The target is protein gp28 of bacteriophage A118, listed from Leuconostoc, or possibly one domain of it.

Target sequence: MKLDEYLKLNNTTRYEVAKISGIPETSFKSIRNRDVNNLSGRFYRAIGLVLGKTGGQIYDEITADENTVFNFLGKHHVHDKERVTELLDYMLYFKKHDIDVTNVSFNRFENEIENGNISGDEDDVLKVIDNLIENFKNMKENVESGNLPTLEKID

Starting minibinder: SLLEKALEVLEKVKAAFEKQGNEIYAFLVQRGIDKVKEAIEKGEVDIDELETLLVYLEIVKELVENFASEEERAELMEEVKELIKEIKAEIRQ

Predicted structure:
């Protein structure tokens, strides 16, 4: 998982981490795209200060392999079988075409819950899923028409 | 047969997720079980269907690796990996 993706999933930013840890924001800016195995331990400890975790816990979470779509479904207890079937069918399509869709970001949704803009109830969760399905539909159309077959980040 | 082995492995994975209360992951596995049962009843499977099953099994492997209990993960991973290997060998023929 990339640093900015991890921070987004945990509802924080490089700016917030820099502010709380005292590490200059410019130091976080230079590492935003760096391989997580090439980050010094001070950055992991800084993130841990913000999240109430040890630096080792942050490292273990960032380096864990996980499918964020499947994690989202489990986390929010999604029971809508028709939508889940449609998502699975798109994910199978993309995996057959060597397009990695495992790194879908739900950070905007989680931030809106934290900021109190939405409750995060079943209706809110299903809206996120419907947006994801629509984005996968558009990506499939692009792949079939010979356009650039790259995964765009989806919020 | 290869399809009957696939069904046996998938039923084990589904049962493991059901035991853990992971209903959504058990449902995802059930989708593959239904497809394999249809192929068995049809009595034939083409290369395209085997490739689709292979891609599906890679997803099942990720589910087991990330969400299966520590008690069951190692055995289920071994069975899924072996099944994937056998299907790859069948496609190459």

All structures and binding effects here are model predictions, and experiments might disagree.

Problem: The binder's Val55, on helix 3, rests against the target's Leu92, Lys95 and Lys96. Is Val55Ala predicted to be a gain-of-affinity replacement?

Solution: Yes, predicted affinity improves, and this mutant becomes the baseline. Ala55 touches only Lys95. Fewer contacts can be better: a smaller side chain may let the helix settle more comfortably against the target.

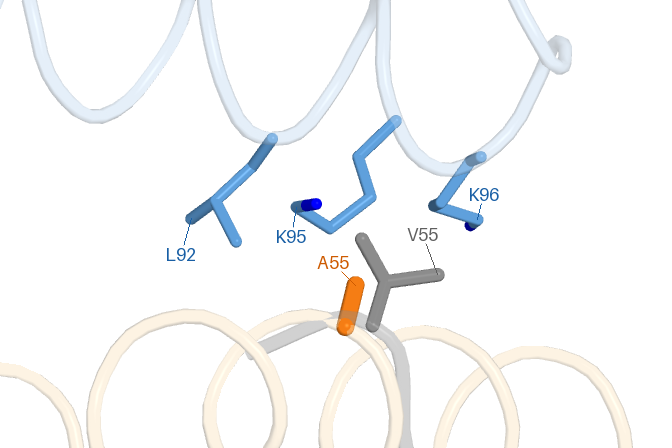
Val55Ala beside the target's Leu92, Lys95 and Lys96, with the old side chain gray, the new one orange and target residues blue. Throughout, dashed lines are the polar contacts of just the one model drawn; only those that persist from model to model count as bonds in the text.

Problem: On the binder, Tyr25 hydrogen-bonds to the backbone of the target's Phe70 and packs against Phe70 and Gly74. Phe27 meets the target's Lys81 and Val84, Asp48 forms a salt bridge with its Lys96, and Tyr56 covers its Leu88 and Leu92. Are Tyr25Gln, Phe27Tyr, Asp48Tyr and Tyr56Phe together likely to make the binder stickier?

Solution: No, it is predicted to be far less sticky. Tyr27 and Tyr48 hydrogen-bond to the target's Thr85 and Lys96, but Gln25 merely grazes Gly74 and Phe56 gives up Leu88. The new bonds probably cannot repay the lost packing and salt bridge, though no single replacement can be blamed.

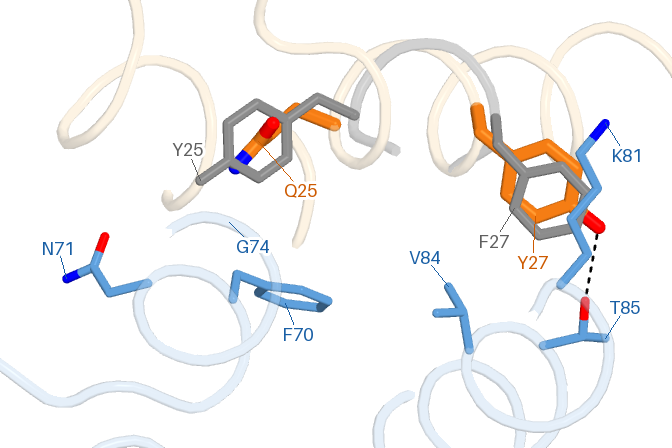
Phe27Tyr and Tyr25Gln with the target's Phe70, Gly74, Lys81, Val84 and Thr85.

Problem: The binder's Phe27, Leu28, Arg31 and Ile59 collectively cover the target's Phe70, Lys81, Val84, Leu88, Leu92 and Lys95. Which direction does predicted binding move with Phe27Ala, Leu28Asp, Arg31Glu and Ile59Thr?

Solution: Sharply downward, and no reliable bound arrangement emerges. Shrinking greasy side chains and placing acids against a largely hydrophobic patch probably dismantles the heart of the interface.

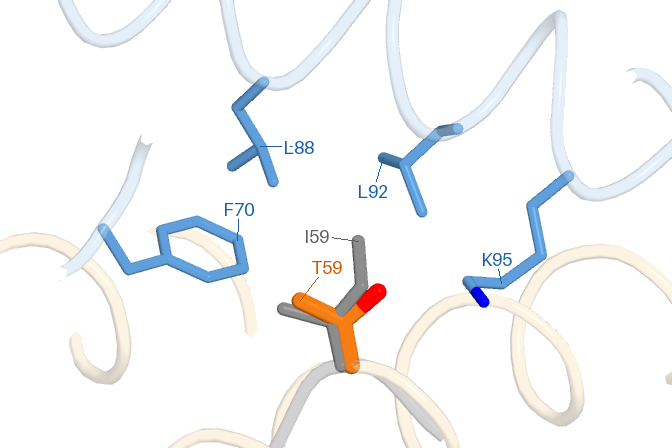
Ile59Thr overlaid on the baseline pose, near the target's Phe70, Leu88, Leu92 and Lys95.

Problem: The binder's Ser69 lies in a loop, without lasting target contact. Is Ser69Ala expected to raise affinity?

Solution: No, predicted affinity is about the same, so the baseline stands. Ala69 does not engage the target either.

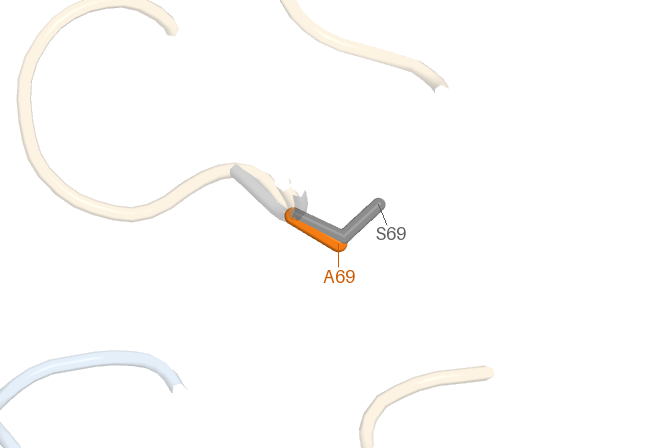
Ser69Ala, with the old binder overlaid on the new pose and no target residue nearby.

Problem: The binder's Leu63, on helix 3, leans on the target's Phe70. Is Leu63Met likely to make the binder stickier?

Solution: No, the model makes it less sticky. Met63 still reaches Phe70, and the binder's Arg31 gains a salt bridge to the target's Asp89, but its Tyr25 leaves Gly74 and its Tyr56 leaves Leu88. Branched leucine may support the surrounding packing better than flexible methionine.

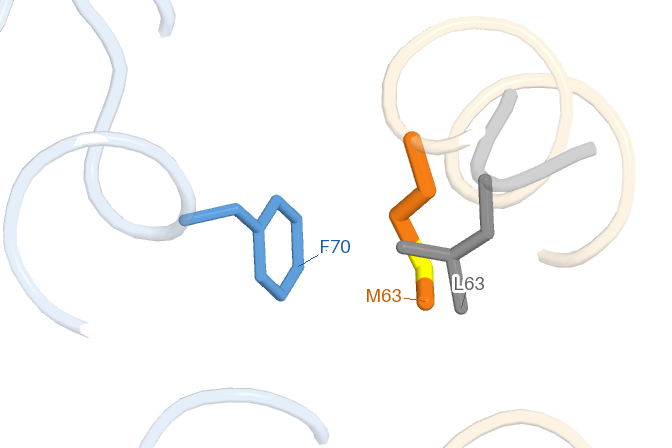
Leu63Met next to the target's Phe70.

Problem: The binder's Ala55 touches the target's Lys95. Which way does computed binding move with Ala55Glu?

Solution: Steeply downward. An acid near two lysines sounds attractive, yet Glu55 only packs against Lys95, and the binder's Asp48 loses its salt bridge to the target's Lys96. The site probably lacks room for glutamate, consistent with alanine outperforming valine.

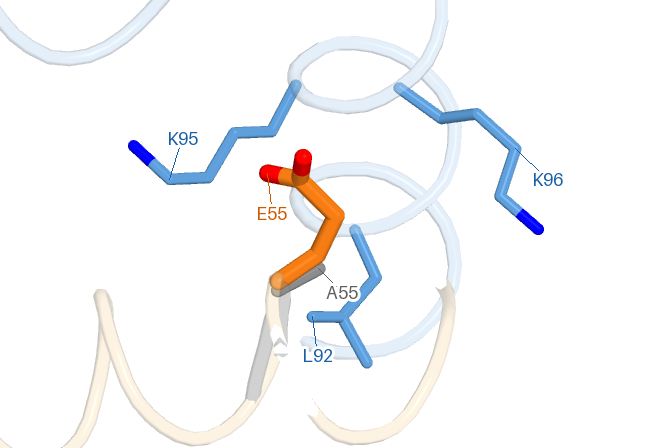
Ala55Glu near the target's Leu92, Lys95 and Lys96, with the old binder overlaid on the new pose.

Problem: The binder's Phe27, on helix 2, lies against the target's Lys81 and Val84. Is Phe27Met a predicted gain-of-affinity replacement?

Solution: No, it lowers predicted affinity. Met27 keeps only Lys81. Although some contacts appear elsewhere, the binder's Tyr25 loses its hydrogen bond and its Leu28 slips off the target's Phe70. The broad ring may help position this whole stretch of helix.

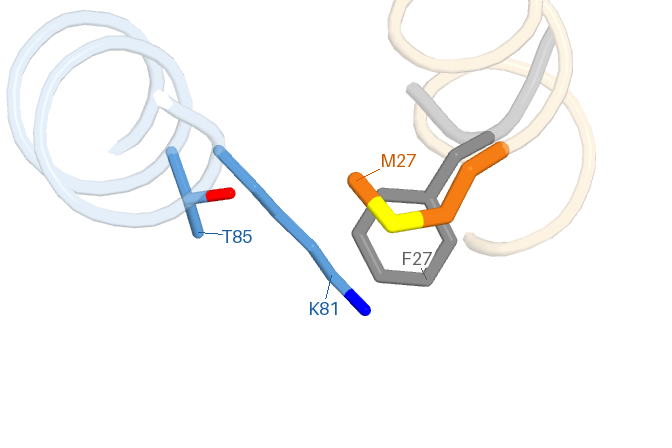
Phe27Met near the target's Lys81 and Thr85, with the old binder overlaid on the new pose.

Problem: The binder's Tyr25 packs against the target's Phe70 and Gly74 and hydrogen-bonds to the Phe70 backbone. Is Tyr25Ser likely to make the binder stickier?

Solution: No, it is predicted to be much less sticky. Ser25 holds no stable contact with the target. Serine retains a hydroxyl but apparently lacks the reach to use it, and it has no ring to lay over glycine's exposed surface.

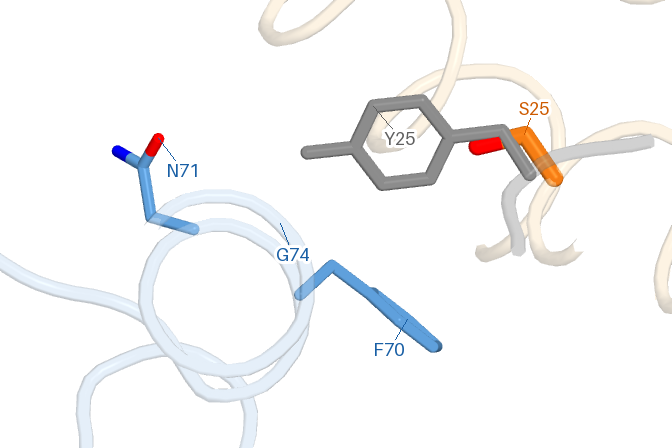
Tyr25Ser with the target's Phe70, Asn71 and Gly74.

Problem: The binder's Tyr56, on helix 3, covers the target's Leu88 and Leu92. Where does predicted binding go with Tyr56His?

Solution: Upward, making this mutant the baseline. His56 touches both leucines, while the binder's Ile59 loses Leu88. A smaller ring may fit more easily, but the contacts do not explain the gain.

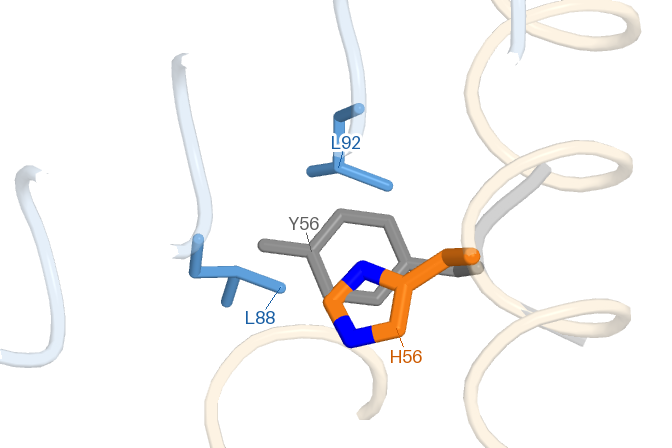
Tyr56His beside the target's Leu88 and Leu92.

Problem: The binder's Arg31 rests on the target's Leu88, and its Glu62 just brushes Phe70 and Lys95. Its Lys35 and Asp46 make no lasting target contact. Do Arg31Lys, Lys35Tyr, Asp46Ser and Glu62Ile together raise predicted affinity?

Solution: Yes, predicted affinity improves, and all four enter the baseline. Ile62 packs against the target's Glu66, Asn67 and Phe70, Lys31 meets Thr85 and Leu88, and Tyr35 and Ser46 stay out of contact. The binder's Asn66 also reaches the target's Asn67, and Ile59 regains Leu88 as His56 releases it. Wider packing around Phe70 is a plausible cause, but the credit belongs to the group.

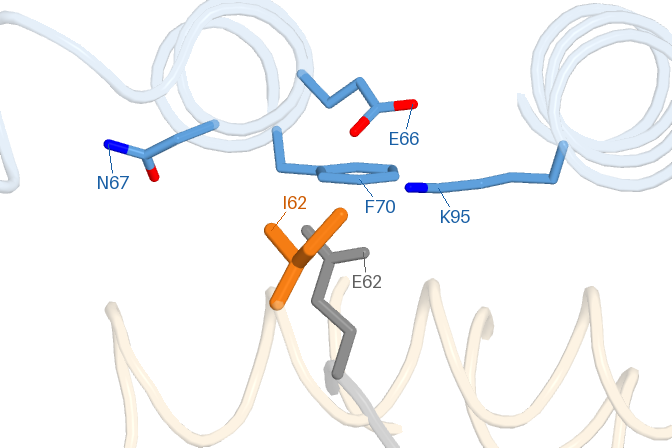
Glu62Ile with the target's Glu66, Asn67, Phe70 and Lys95.

Problem: The binder's Asp48 pairs with the target's Lys96, its Ala55 and His56 now touch Leu92, and its Phe67 meets Phe70 and Asn71. Are Asp48Ser, Ala55Glu, His56Tyr and Phe67Asn likely to make it stickier?

Solution: No, it is predicted to be far less sticky, with no trustworthy pose. Glu55 was already costly alone, and removing a salt bridge and an aromatic contact may compound the damage.

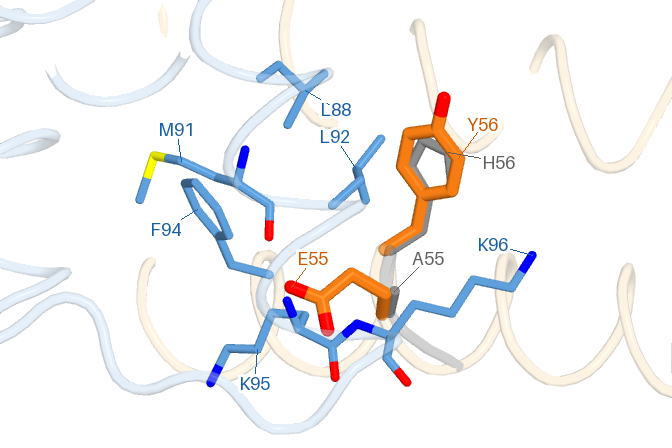
Ala55Glu and His56Tyr overlaid on the baseline pose, near the target's Leu88, Leu92, Lys95 and Lys96.

Problem: Along helix 3, the binder's His56, Glu58, Leu63 and Asn66 touch the target's Leu92, Lys95, Phe70 and Asn67, respectively. Which direction does modelled binding move with His56Tyr, Glu58Asp, Leu63Phe and Asn66Pro?

Solution: Far downward, and the binder shifts on the target. Tyr56, Asp58 and Phe63 keep those partners, but Pro66 loses contact, and the binder's Ile24 and Ile59 let go of the target's Leu73 and Lys95. Proline may distort the helix and phenylalanine may crowd Phe70, although their effects cannot be separated.

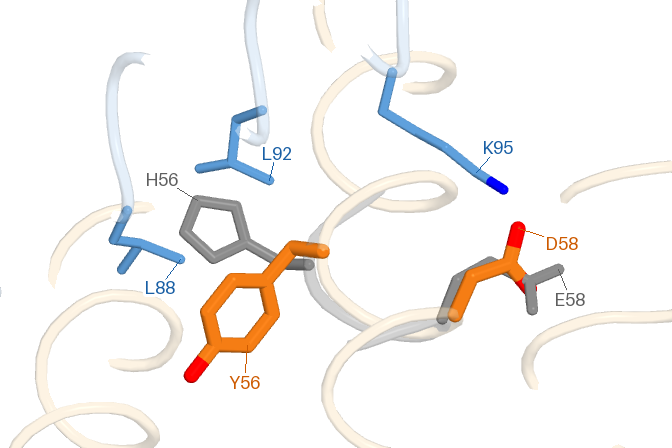
His56Tyr and Glu58Asp near the target's Leu88, Leu92 and Lys95, with the old binder overlaid on the new pose.

Problem: The binder's Val13, on helix 1, has no stable target contact. Is Val13Thr a predicted gain-of-affinity replacement?

Solution: No, predicted affinity is essentially unchanged, and valine stays. Thr13 is similar in shape and also sits outside the interface.

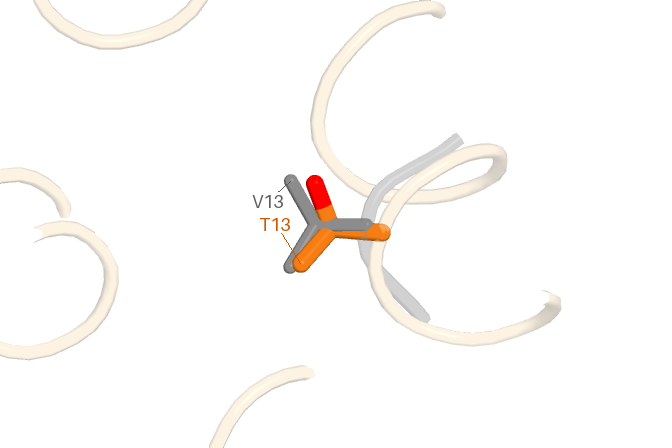
Val13Thr, with no target residue close enough to draw.

Problem: The binder's Glu58 lies against the target's Lys95. Is Glu58Asp alone likely to make the binder stickier?

Solution: No, predicted stickiness hardly changes, and the baseline stands. Asp58 keeps Lys95 and adds a salt bridge to the target's Lys153, while the binder's Ile59 loses Leu88 and Met91. The gains and losses may cancel.

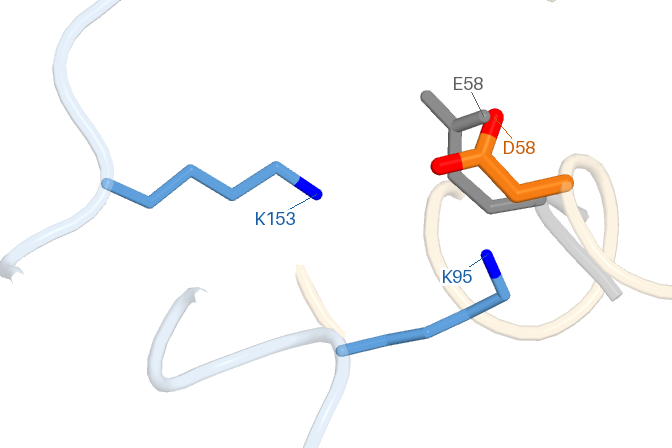
Glu58Asp with the target's Lys95 and Lys153.

Problem: The binder's Lys37, on helix 2, does not regularly touch the target. Which way does predicted binding move with Lys37Glu?

Solution: Nowhere; it stays roughly flat, and lysine is kept. Glu37 finds no partner either, which probably explains why reversing the charge matters so little.

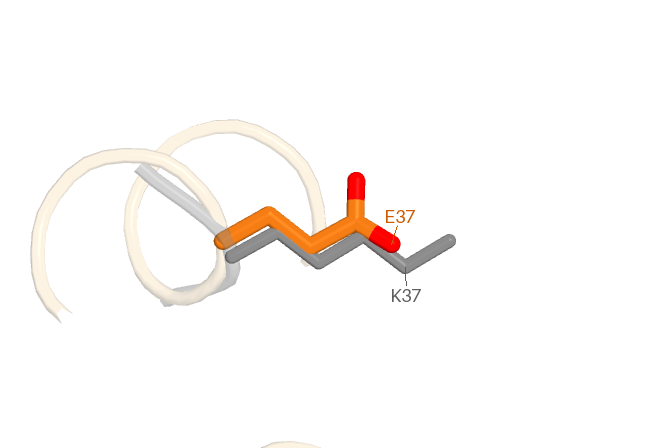
Lys37Glu, with no target residue in range.

Problem: The binder's Ile24 touches the target's Leu73 and Val84, its Ala55 touches Leu92, its Asn66 touches Asn67, and its Phe67 touches Phe70 and Asn71. Are Ile24Leu, Ala55Ser, Asn66Asp and Phe67Ala expected to raise affinity?

Solution: No, predicted affinity falls greatly. Leu24 keeps both partners, and Ser55 and Asp66 hydrogen-bond to the target's Lys96 backbone and Asn71, respectively. However, Ala67 loses contact, the binder's Ile62 leaves the target's Glu66 and Asn67, and its Tyr25 leaves Gly74. Lost packing again seems to outweigh new hydrogen bonds, with no single culprit isolated.

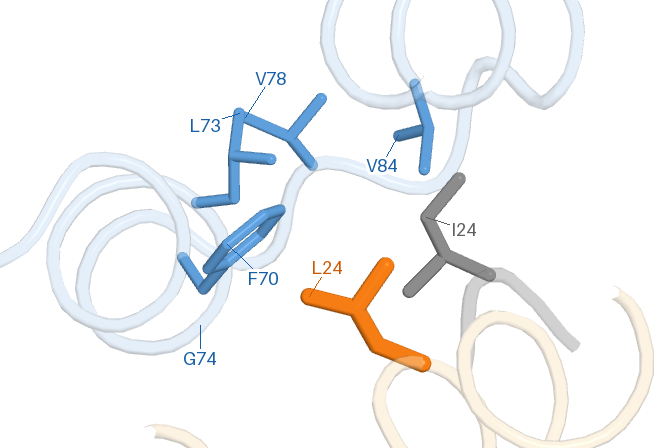
Ile24Leu among the target's Phe70, Leu73, Gly74, Val78 and Val84.

Problem: The binder's Glu44 sits in a loop, with no lasting target contact. Is Glu44Ser likely to make the binder stickier?

Solution: No, predicted stickiness is about the same, so glutamate remains. Ser44 also stays clear of the target, and the binder's Ile59 loses its contact with the target's Lys95 at little apparent cost.

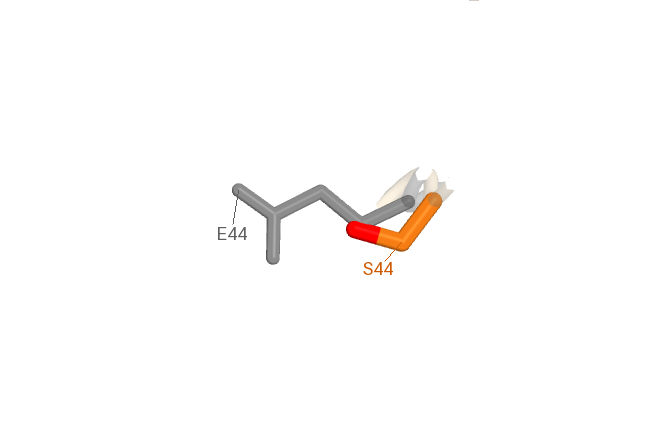
Glu44Ser, with the old binder overlaid on the new pose and no target residue nearby.

Problem: The binder's Phe27 meets the target's Lys81 and Val84, its Thr52 hydrogen-bonds to Lys96, its Ala55 touches Leu92, and its Leu63 touches Phe70. Which direction does predicted binding move with Phe27Trp, Thr52Val, Ala55Arg and Leu63His?

Solution: Strongly downward, with no dependable bound structure. Valine cannot make threonine's side-chain hydrogen bond, and arginine brings bulk and positive charge near the target's lysines. Either could contribute, as could the other two replacements.

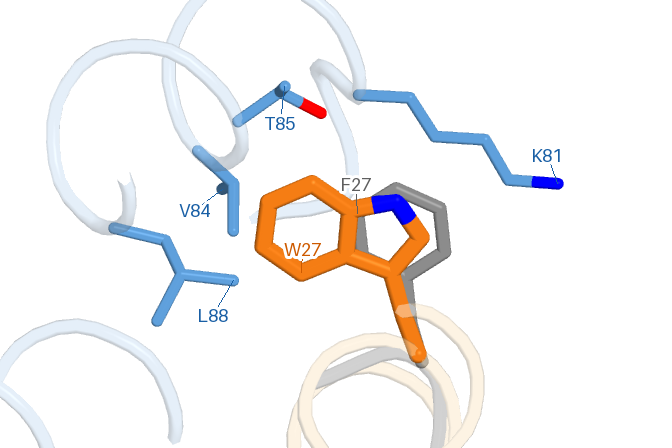
Phe27Trp overlaid on the baseline pose, near the target's Lys81, Val84, Thr85 and Leu88.

The best design carries Val55Ala, Tyr56His, Arg31Lys, Lys35Tyr, Asp46Ser and Glu62Ile. It is predicted to bind far better than the starting binder, and its interface is modelled with confidence.

Final sequence: SLLEKALEVLEKVKAAFEKQGNEIYAFLVQKGIDYVKEAIEKGEVSIDELETLLAHLEIVKILVENFASEEERAELMEEVKELIKEIKAEIRQ

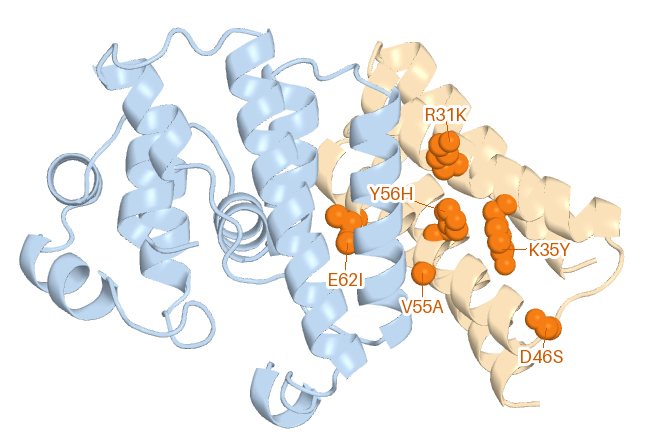
The final complex, with the target pale blue, the binder pale orange and side chains that differ from the start as orange spheres.

The predictions favor a binder whose helices 2 and 3 cover the target's hydrophobic strip of Phe70, Leu73, Val84, Leu88 and Leu92. On the binder, they favor tyrosine at 25 for packing and a backbone hydrogen bond, phenylalanine at 27, leucine at 63, small alanine at 55 and histidine over tyrosine at 56. Hydrophobic Ile24, Leu28, Ile59, Ile62 and Phe67 complete the core, with Lys31 alongside, though these were changed only in groups. At the edge, the binder's Asp48 and Thr52 supply polar partners for the target's Lys96, and either acid serves at 58.

The predictions argue against bulk or charge at binder position 55, methionine at 27 or 63, and trading aromatic packing for small or polar side chains. Single replacements away from the interface offer little predicted benefit.